The target is a response regulatory domain-containing protein from Herbaspirillum.

Target sequence: MVQSQQLPRILIIDADLDAIETARFALWRSHLSCRIEWFDDAELANASLLTQALCQLRDQPTLILLDPRNFRGTEGYELLRTLCVYPQLAQIPLVLFTASPISSDFAAEQDNRIWYAAKPARPADYMELVTRCVQQRLKQPEMH

Starting binder: MRRRRAFWREFRRLARRAFRELERRSGSSYVSDPEHGHGAQVLSEAFYIPELEEQFERLLERYA

This is the structural model for those sequences.
């Protein structure tokens, strides 16, 4: 039986549970049909993404929303490095929420698939940003 | 300042209520595994509740 229910998967990785809930609410009110997955633990997200990609266990996320800043130790950096250096993951579109001081060589190497954005302080502004980023990716059926 | 804090408090309350109400109303259409800081959810048209969206829109208008 053909499964026509492979909805696009939107992955939210953020140490701040309020930010996760805000992004989930934005997607709920946008009327999008999608799968949402979230992690507030960067090490778990890193292991999960690598295992899924290397073992071909699941389709790749359509988009990742990542705020790497508030995780313990260097775990946010390690996840970002994984998303940039492993070929199985390096093509996944990524919205990177950072205060531009992290304009590192990661940014220079991945300029056309990584969107850099300051995380808005107001929830309505953050929700609008999340909605637009997701809608743009879901409305690009001719990606080549 | 008090106005911004009240907005955030009300917003978070509505968001959590929306997800709890949708899980309760939709039965098995909402799937979550949240116990370890990891979870998943499927959104569909059955997830949409117009009354909650209207409450959110009024919240935005009140604090605009």
């Amino acid at each position: 039986m053909v499964q026509s229910q492979q909805l696009p998967r939107i992955l939210i990785i953020d140490a701040d549970l309020d930010a996760i809930e805000t992004a989930r609410f934005a997607l709920w009110r946008s009327h999008l049909s999608c799968r949402i997955e979230w992690f507030d633990d960067a090490e778990l997200a890193n292991a999960s993404l690598l295992t899924q990609a290397l073992c071909q266990l699941r389709d790749q996320p359509t988009l990742i929303l990542l705020d790497p800043r508030n995780f313990r130790g260097t775990e946010g950096y390690e996840l970002l490095r994984t998303l940039c250096v492993y070929p199985q993951l390096a093509q996944i579109p990524l919205v990177l929420f950072t205060a531009s001081p992290i304009s590192s060589d990661f940014a220079a190497e991945q300029d056309n698939r990584i969107w850099y954005a300051a995380k808005p302080a107001r929830p309505a502004d953050y929700m609008e940003l999340v909605t637009r980023c997701v809608q743009q990716r879901l409305k690009q059926p001719e990606m080549h | 300042m008090r106005r911004r804090r009240a907005f955030w408090r009300e917003f978070r309350r509505l968001a959590r209520r929306a997800f709890r109400e949708l899980e309760r109303r939709s039965g098995s259409s909402y799937v979550s595994d949240p116990e370890h800081g990891h979870g998943a959810q499927v959104l569909s048209e059955a997830f949409y509740i117009p009354e909650l969206e209207e409450q959110f829109e009024r919240l935005l208008e009140r604090y605009a």

All the structures and binding outcomes that follow are computed by a model; none has been measured.

The first mutant carries A40E and V42T and is predicted to perform better against the target than the starting binder. Both changes lie on the binder's second strand. A40 only grazes the target, whereas E40 forms a salt bridge with target R58, though it also sits against the like-charged E37. T42 stays as peripheral as the valine. The salt bridge is a plausible source of the gain, but neither change is tested alone. This mutant becomes the parent.

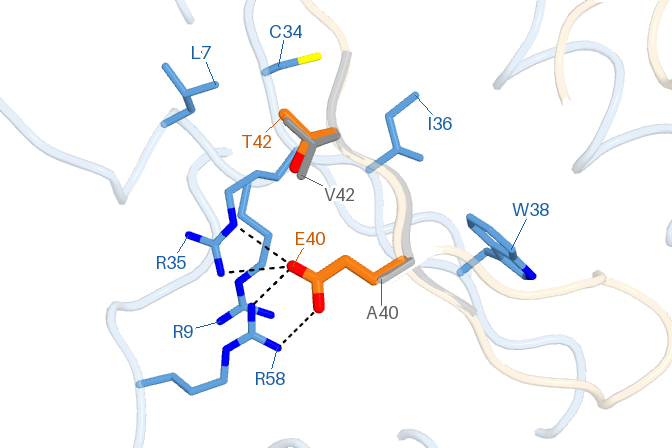
A40E and V42T near target R35, W38 and R58, with old side chains gray, new ones orange and target residues blue. The close-ups each come from a single predicted structure, whose polar contacts are dashed; only those that persist from model to model count as bonds in the text.

If the binder takes on F19E and L43Y, its engagement with the target is expected to be severely impaired. In the parent, F19 on the first helix packs against target R24 and F25, while L43 on the strand nestles among target L27, W28, C34 and I36. The mutant cannot be placed reliably, so the cause is uncertain: a charge at one greasy site and a bulky ring at the other could each be responsible.

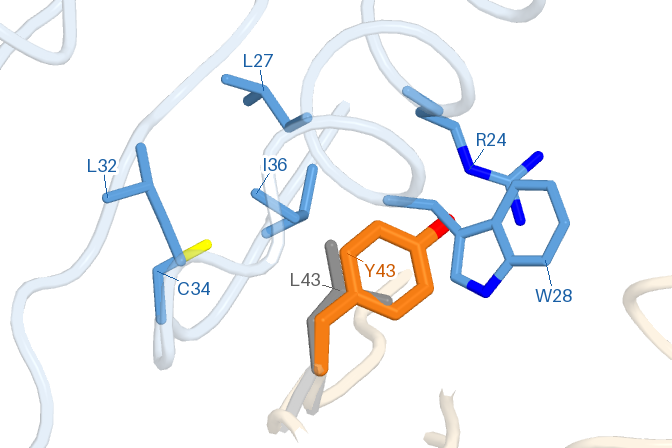
L43Y among target L27, W28, C34 and I36.

Given A18L, the mutant is expected to surpass the parent in binding. The alanine, on the first helix, scarcely reaches target F25, but leucine packs against both F25 and W28. Binder L14 also comes to rest on F25. Covering these aromatic rings apparently outweighs the loss of a hydrogen bond from binder Q41 to target R24. A18L is carried forward.

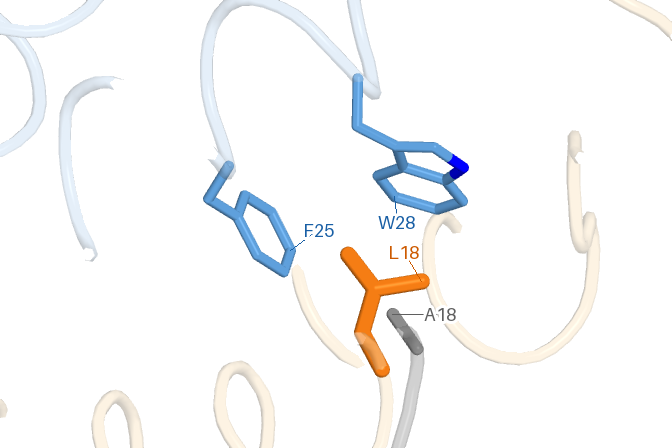
A18L beside target F25 and W28.

After S29E, E40M and L52E, the binder is predicted to bind about as before. Loop position 29 has no lasting contact with either side chain. M40 gives up the parent's salt bridges to target R35 and R58, but also removes the like charge beside target E37. On the second helix, E52 leans on target W28. Gains and losses may cancel, and the parent is retained.

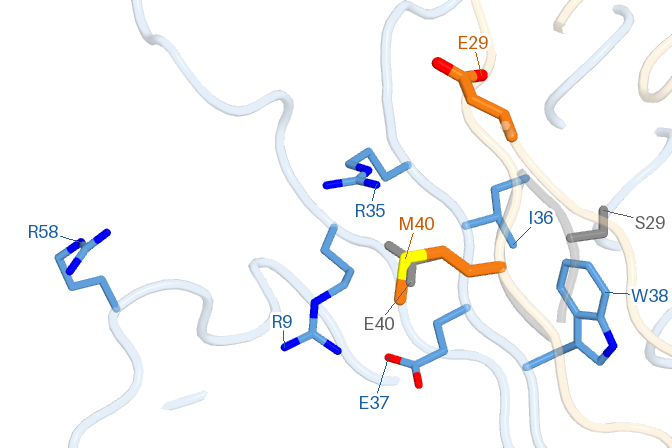
E40M and S29E, with target R35, E37 and R58.

The mutant with R12L and E53R is predicted to perform far worse than the parent. Each change removes a salt bridge: binder R12 pairs with target D18, and binder E53 with target R29. L12 merely rests on D18, while R53 packs on target W28 and hydrogen-bonds to H31 and the backbone of R29. These new contacts seem not to compensate, though the blame cannot be divided between the changes.

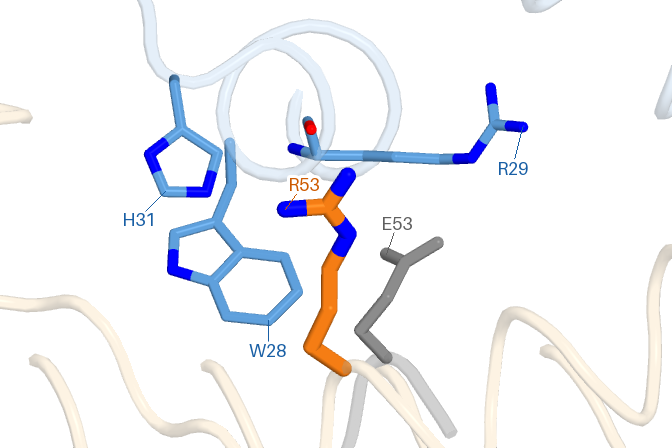
E53R near target W28, R29 and H31.

With R12A alone, engagement is expected to be greatly weakened. Alanine still touches target D18 but cannot form the salt bridge. This single change suggests that the acidic patch facing the first helix needs a polar partner at position 12, and that the leucine could account for much of the previous mutant's loss.

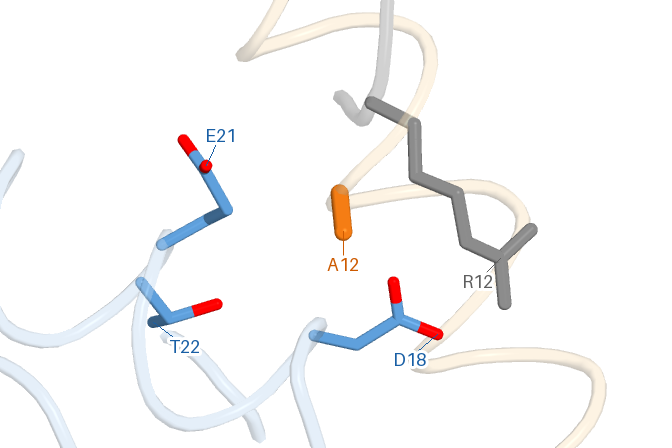
R12A facing target D18, E21 and T22.

Given R12H, Y48F and L52F, the mutant is expected to surpass the parent by a wide margin. H12 trades the salt bridge for packing on target D18 and a hydrogen bond to E21, so the acidic patch keeps a polar partner. In the loop, F48 contacts target W28 and H31 just as the tyrosine does. F52 packs on W28, which the leucine only brushes. Added aromatic packing is an attractive explanation, but no change is isolated. All three pass into the new parent.

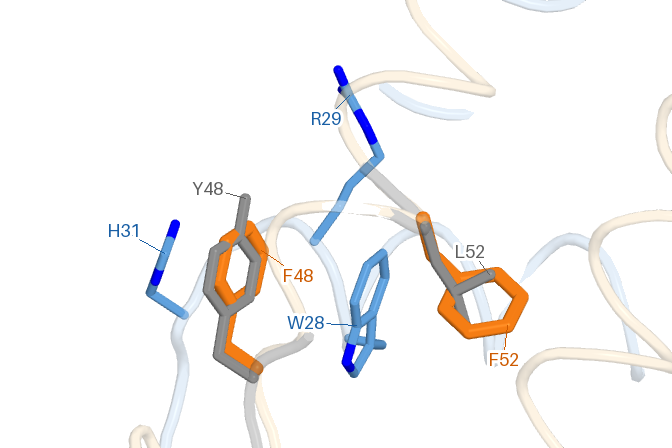
Y48F and L52F around target W28, R29 and H31.

After W8E, the binder is predicted to bind about as well as the parent. The tryptophan, early in the first helix, lies on target T22, P123 and Y126, and glutamate keeps only P123. The salt bridge from binder E57 to target R29 also disappears. The contacts do not explain why this costs so little. The parent keeps W8.

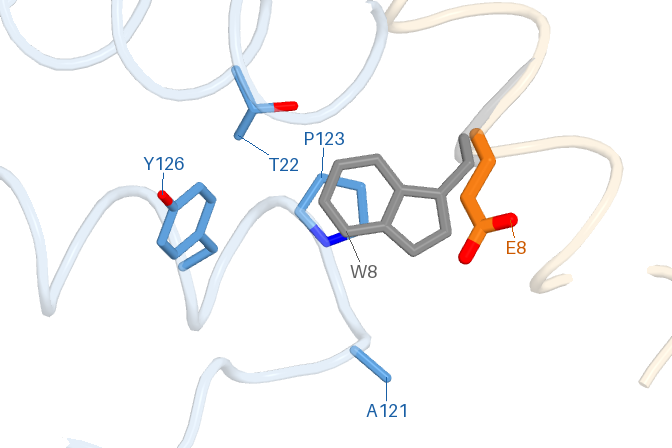
W8E near target T22, P123 and Y126.

The mutant with R4L, F11N and Q41W is predicted to perform much worse than the parent. L4 adds target P123 to the arginine's contact with A121. F11 packs on target T22, F25 and M127; the smaller, polar N11 hydrogen-bonds to T22 but loses M127. W41 keeps its backbone pairing with target I36, but only packs on R24 where glutamine makes a hydrogen bond. Lost hydrophobic cover and lost polar pairing may both contribute.

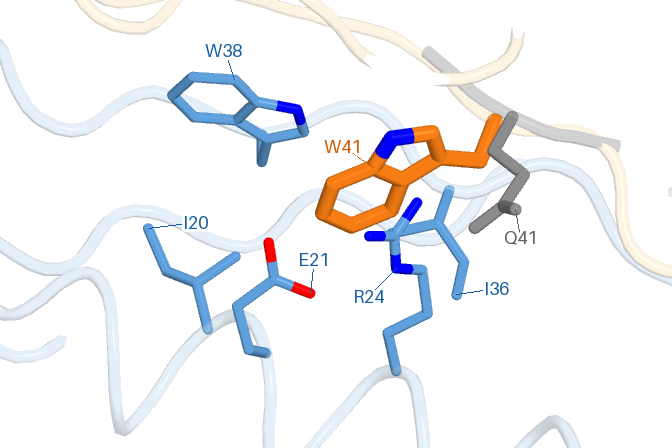
Q41W beside target R24, I36 and W38.

If the binder takes on R4I and L22N, its engagement is predicted to be badly impaired. I4 spreads over target A121, R122, P123 and Y126, but N22 pulls away from the W28 ring that leucine packs against. The binder shifts on the target, and its F11 loses target T22 and M127. Extra contacts at one end of a helix may be worth little when the helix is seated differently.

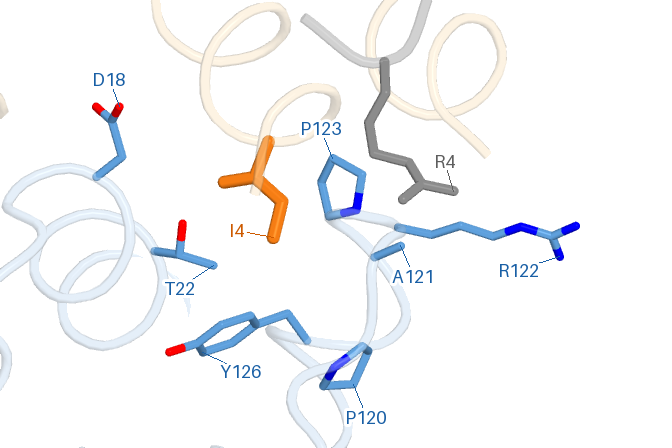
R4I near target A121, R122, P123 and Y126, with the old binder laid onto the new pose.

Given H12S and E45N, the mutant is expected to fall short of the parent in binding. S12 keeps the hydrogen bond to target E21 but no longer packs on D18. In the loop, N45 reproduces the glutamate's contacts with target H31. Polarity alone may not suffice at position 12, although the lost charge at 45 could also matter.

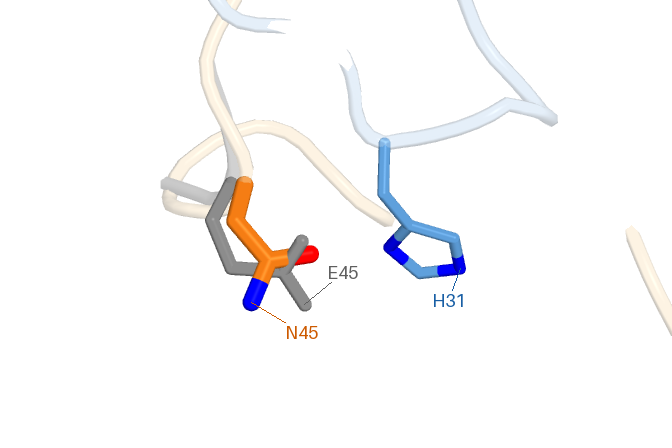
E45N beside target H31.

After A15S, E45S and F47Y, the binder is predicted to bind more loosely. On the first helix, S15 keeps the alanine's packing on target E21 and F25 and adds a hydrogen bond to E21. S45 loses the hydrogen bond to target H31 and gains a backbone one with S33. Y47 preserves a backbone hydrogen bond to target W28. Binder W8 and H36 lose their contacts with target T22 and L44, respectively, but no clear cause stands out.

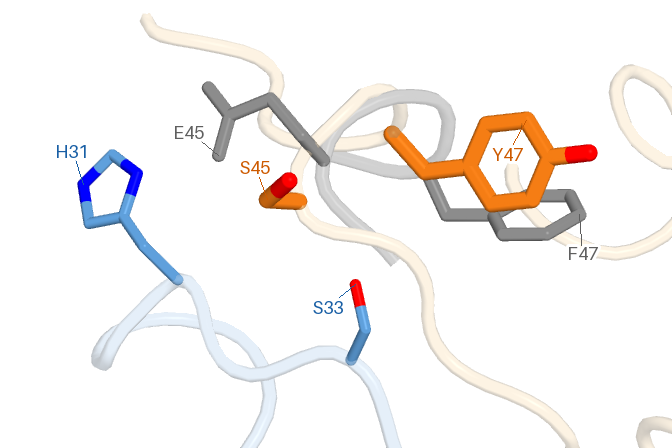
E45S and F47Y near target H31 and S33.

The mutant with L18F, G37S and L43I is predicted to perform far worse than the parent. F18 meets the same target rings as leucine, F25 and W28. S37 adds side-chain contacts with target D40 to the existing backbone bond. I43 keeps target L27, C34 and I36 but loses W28. Shape may be the problem, since branching near the backbone at 43 or extra bulk at 18 could spoil a close fit.

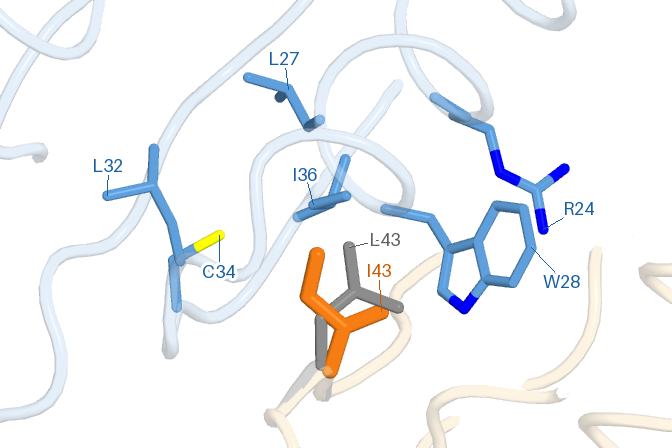
L43I among target L27, W28, C34 and I36.

With Q41D, engagement is expected to be preserved. Aspartate turns the hydrogen bond with target R24 into a salt bridge and keeps the backbone pairing with I36, but loses the packing on W38. The exchange appears even, and the parent keeps Q41.

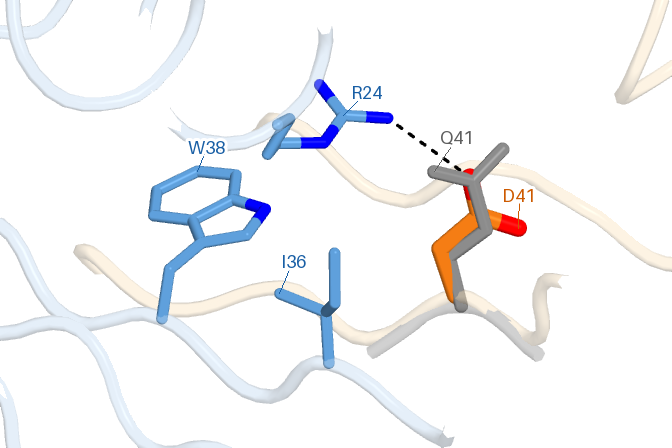
Q41D near target R24, I36 and W38.

Given F19E and E45K, the mutant is expected to fall far short of the parent in binding. F19 packs on target E21, R24 and F25, whereas E19 offers only a salt bridge to R24. K45 loses the hydrogen bond to target H31 and makes a backbone one with S33. Both mutants containing F19E fare very poorly, which points to a need for the ring, though each carries a second change.

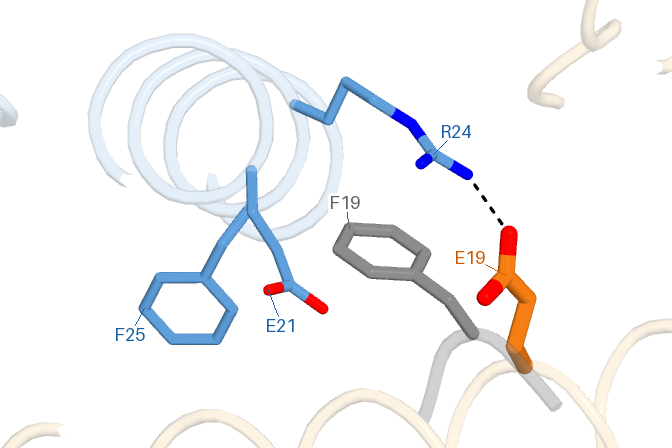
F19E facing target E21, R24 and F25.

After L14K and E57Q, the binder is predicted to bind much more loosely. L14 has only a glancing contact with target F25, and lysine has no stable one. On the second helix, Q57 reduces the salt bridge with target R29 to a hydrogen bond. These modest local differences hardly explain the loss. The first helix may be disturbed, since binder F7 leaves target P123, and binder W8 and F11 leave target T22.

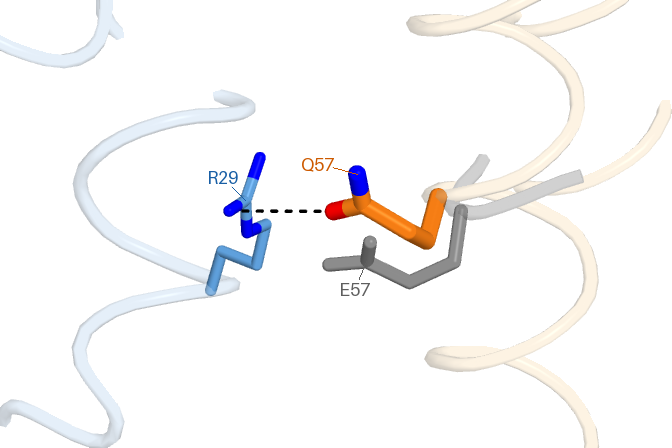
E57Q beside target R29.

The best design overall carries R12H, A18L, A40E, V42T, Y48F and L52F, and is predicted to bind far better than the starting binder, with a confidently modelled interface.

Final binder: MRRRRAFWREFHRLARRLFRELERRSGSSYVSDPEHGHGEQTLSEAFFIPEFEEQFERLLERYA

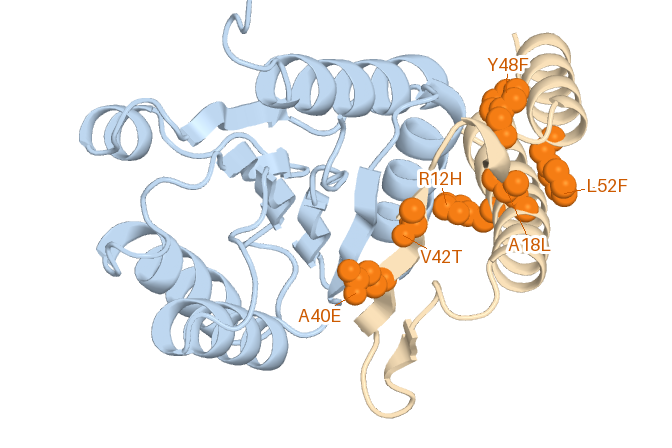
The final complex, with the target pale blue, the binder pale orange and the changed side chains as orange spheres.

The predictions favor, above all, well-fitted hydrophobic cover for target F25 and W28. Binder F11, L18, F19 and L22 supply it from the first helix, L43 from the strand, F48 from the loop, and F52 and F56 from the second helix. Only the gain from L18 is shown by a single change. Alongside this patch, binder positions 37, 39, 41 and 43 pair through their backbones with the target's strand and adjoining loop.

Around that core, the predictions favor matched polar partners. Position 12 does well with histidine or arginine facing target D18 and E21, position 41 takes glutamine or aspartate opposite target R24, and the best design sets glutamates 53 and 57 against target R29. Positions 8, 29 and 40 appear more forgiving.

The clearest thing to avoid is alanine at 12, and leucine or serine there also looks unpromising. On the weaker evidence of combined changes, the predictions also disfavor polar replacements at 11, 19 and 22, reshaping L43, and removing the negative charges that face target R29.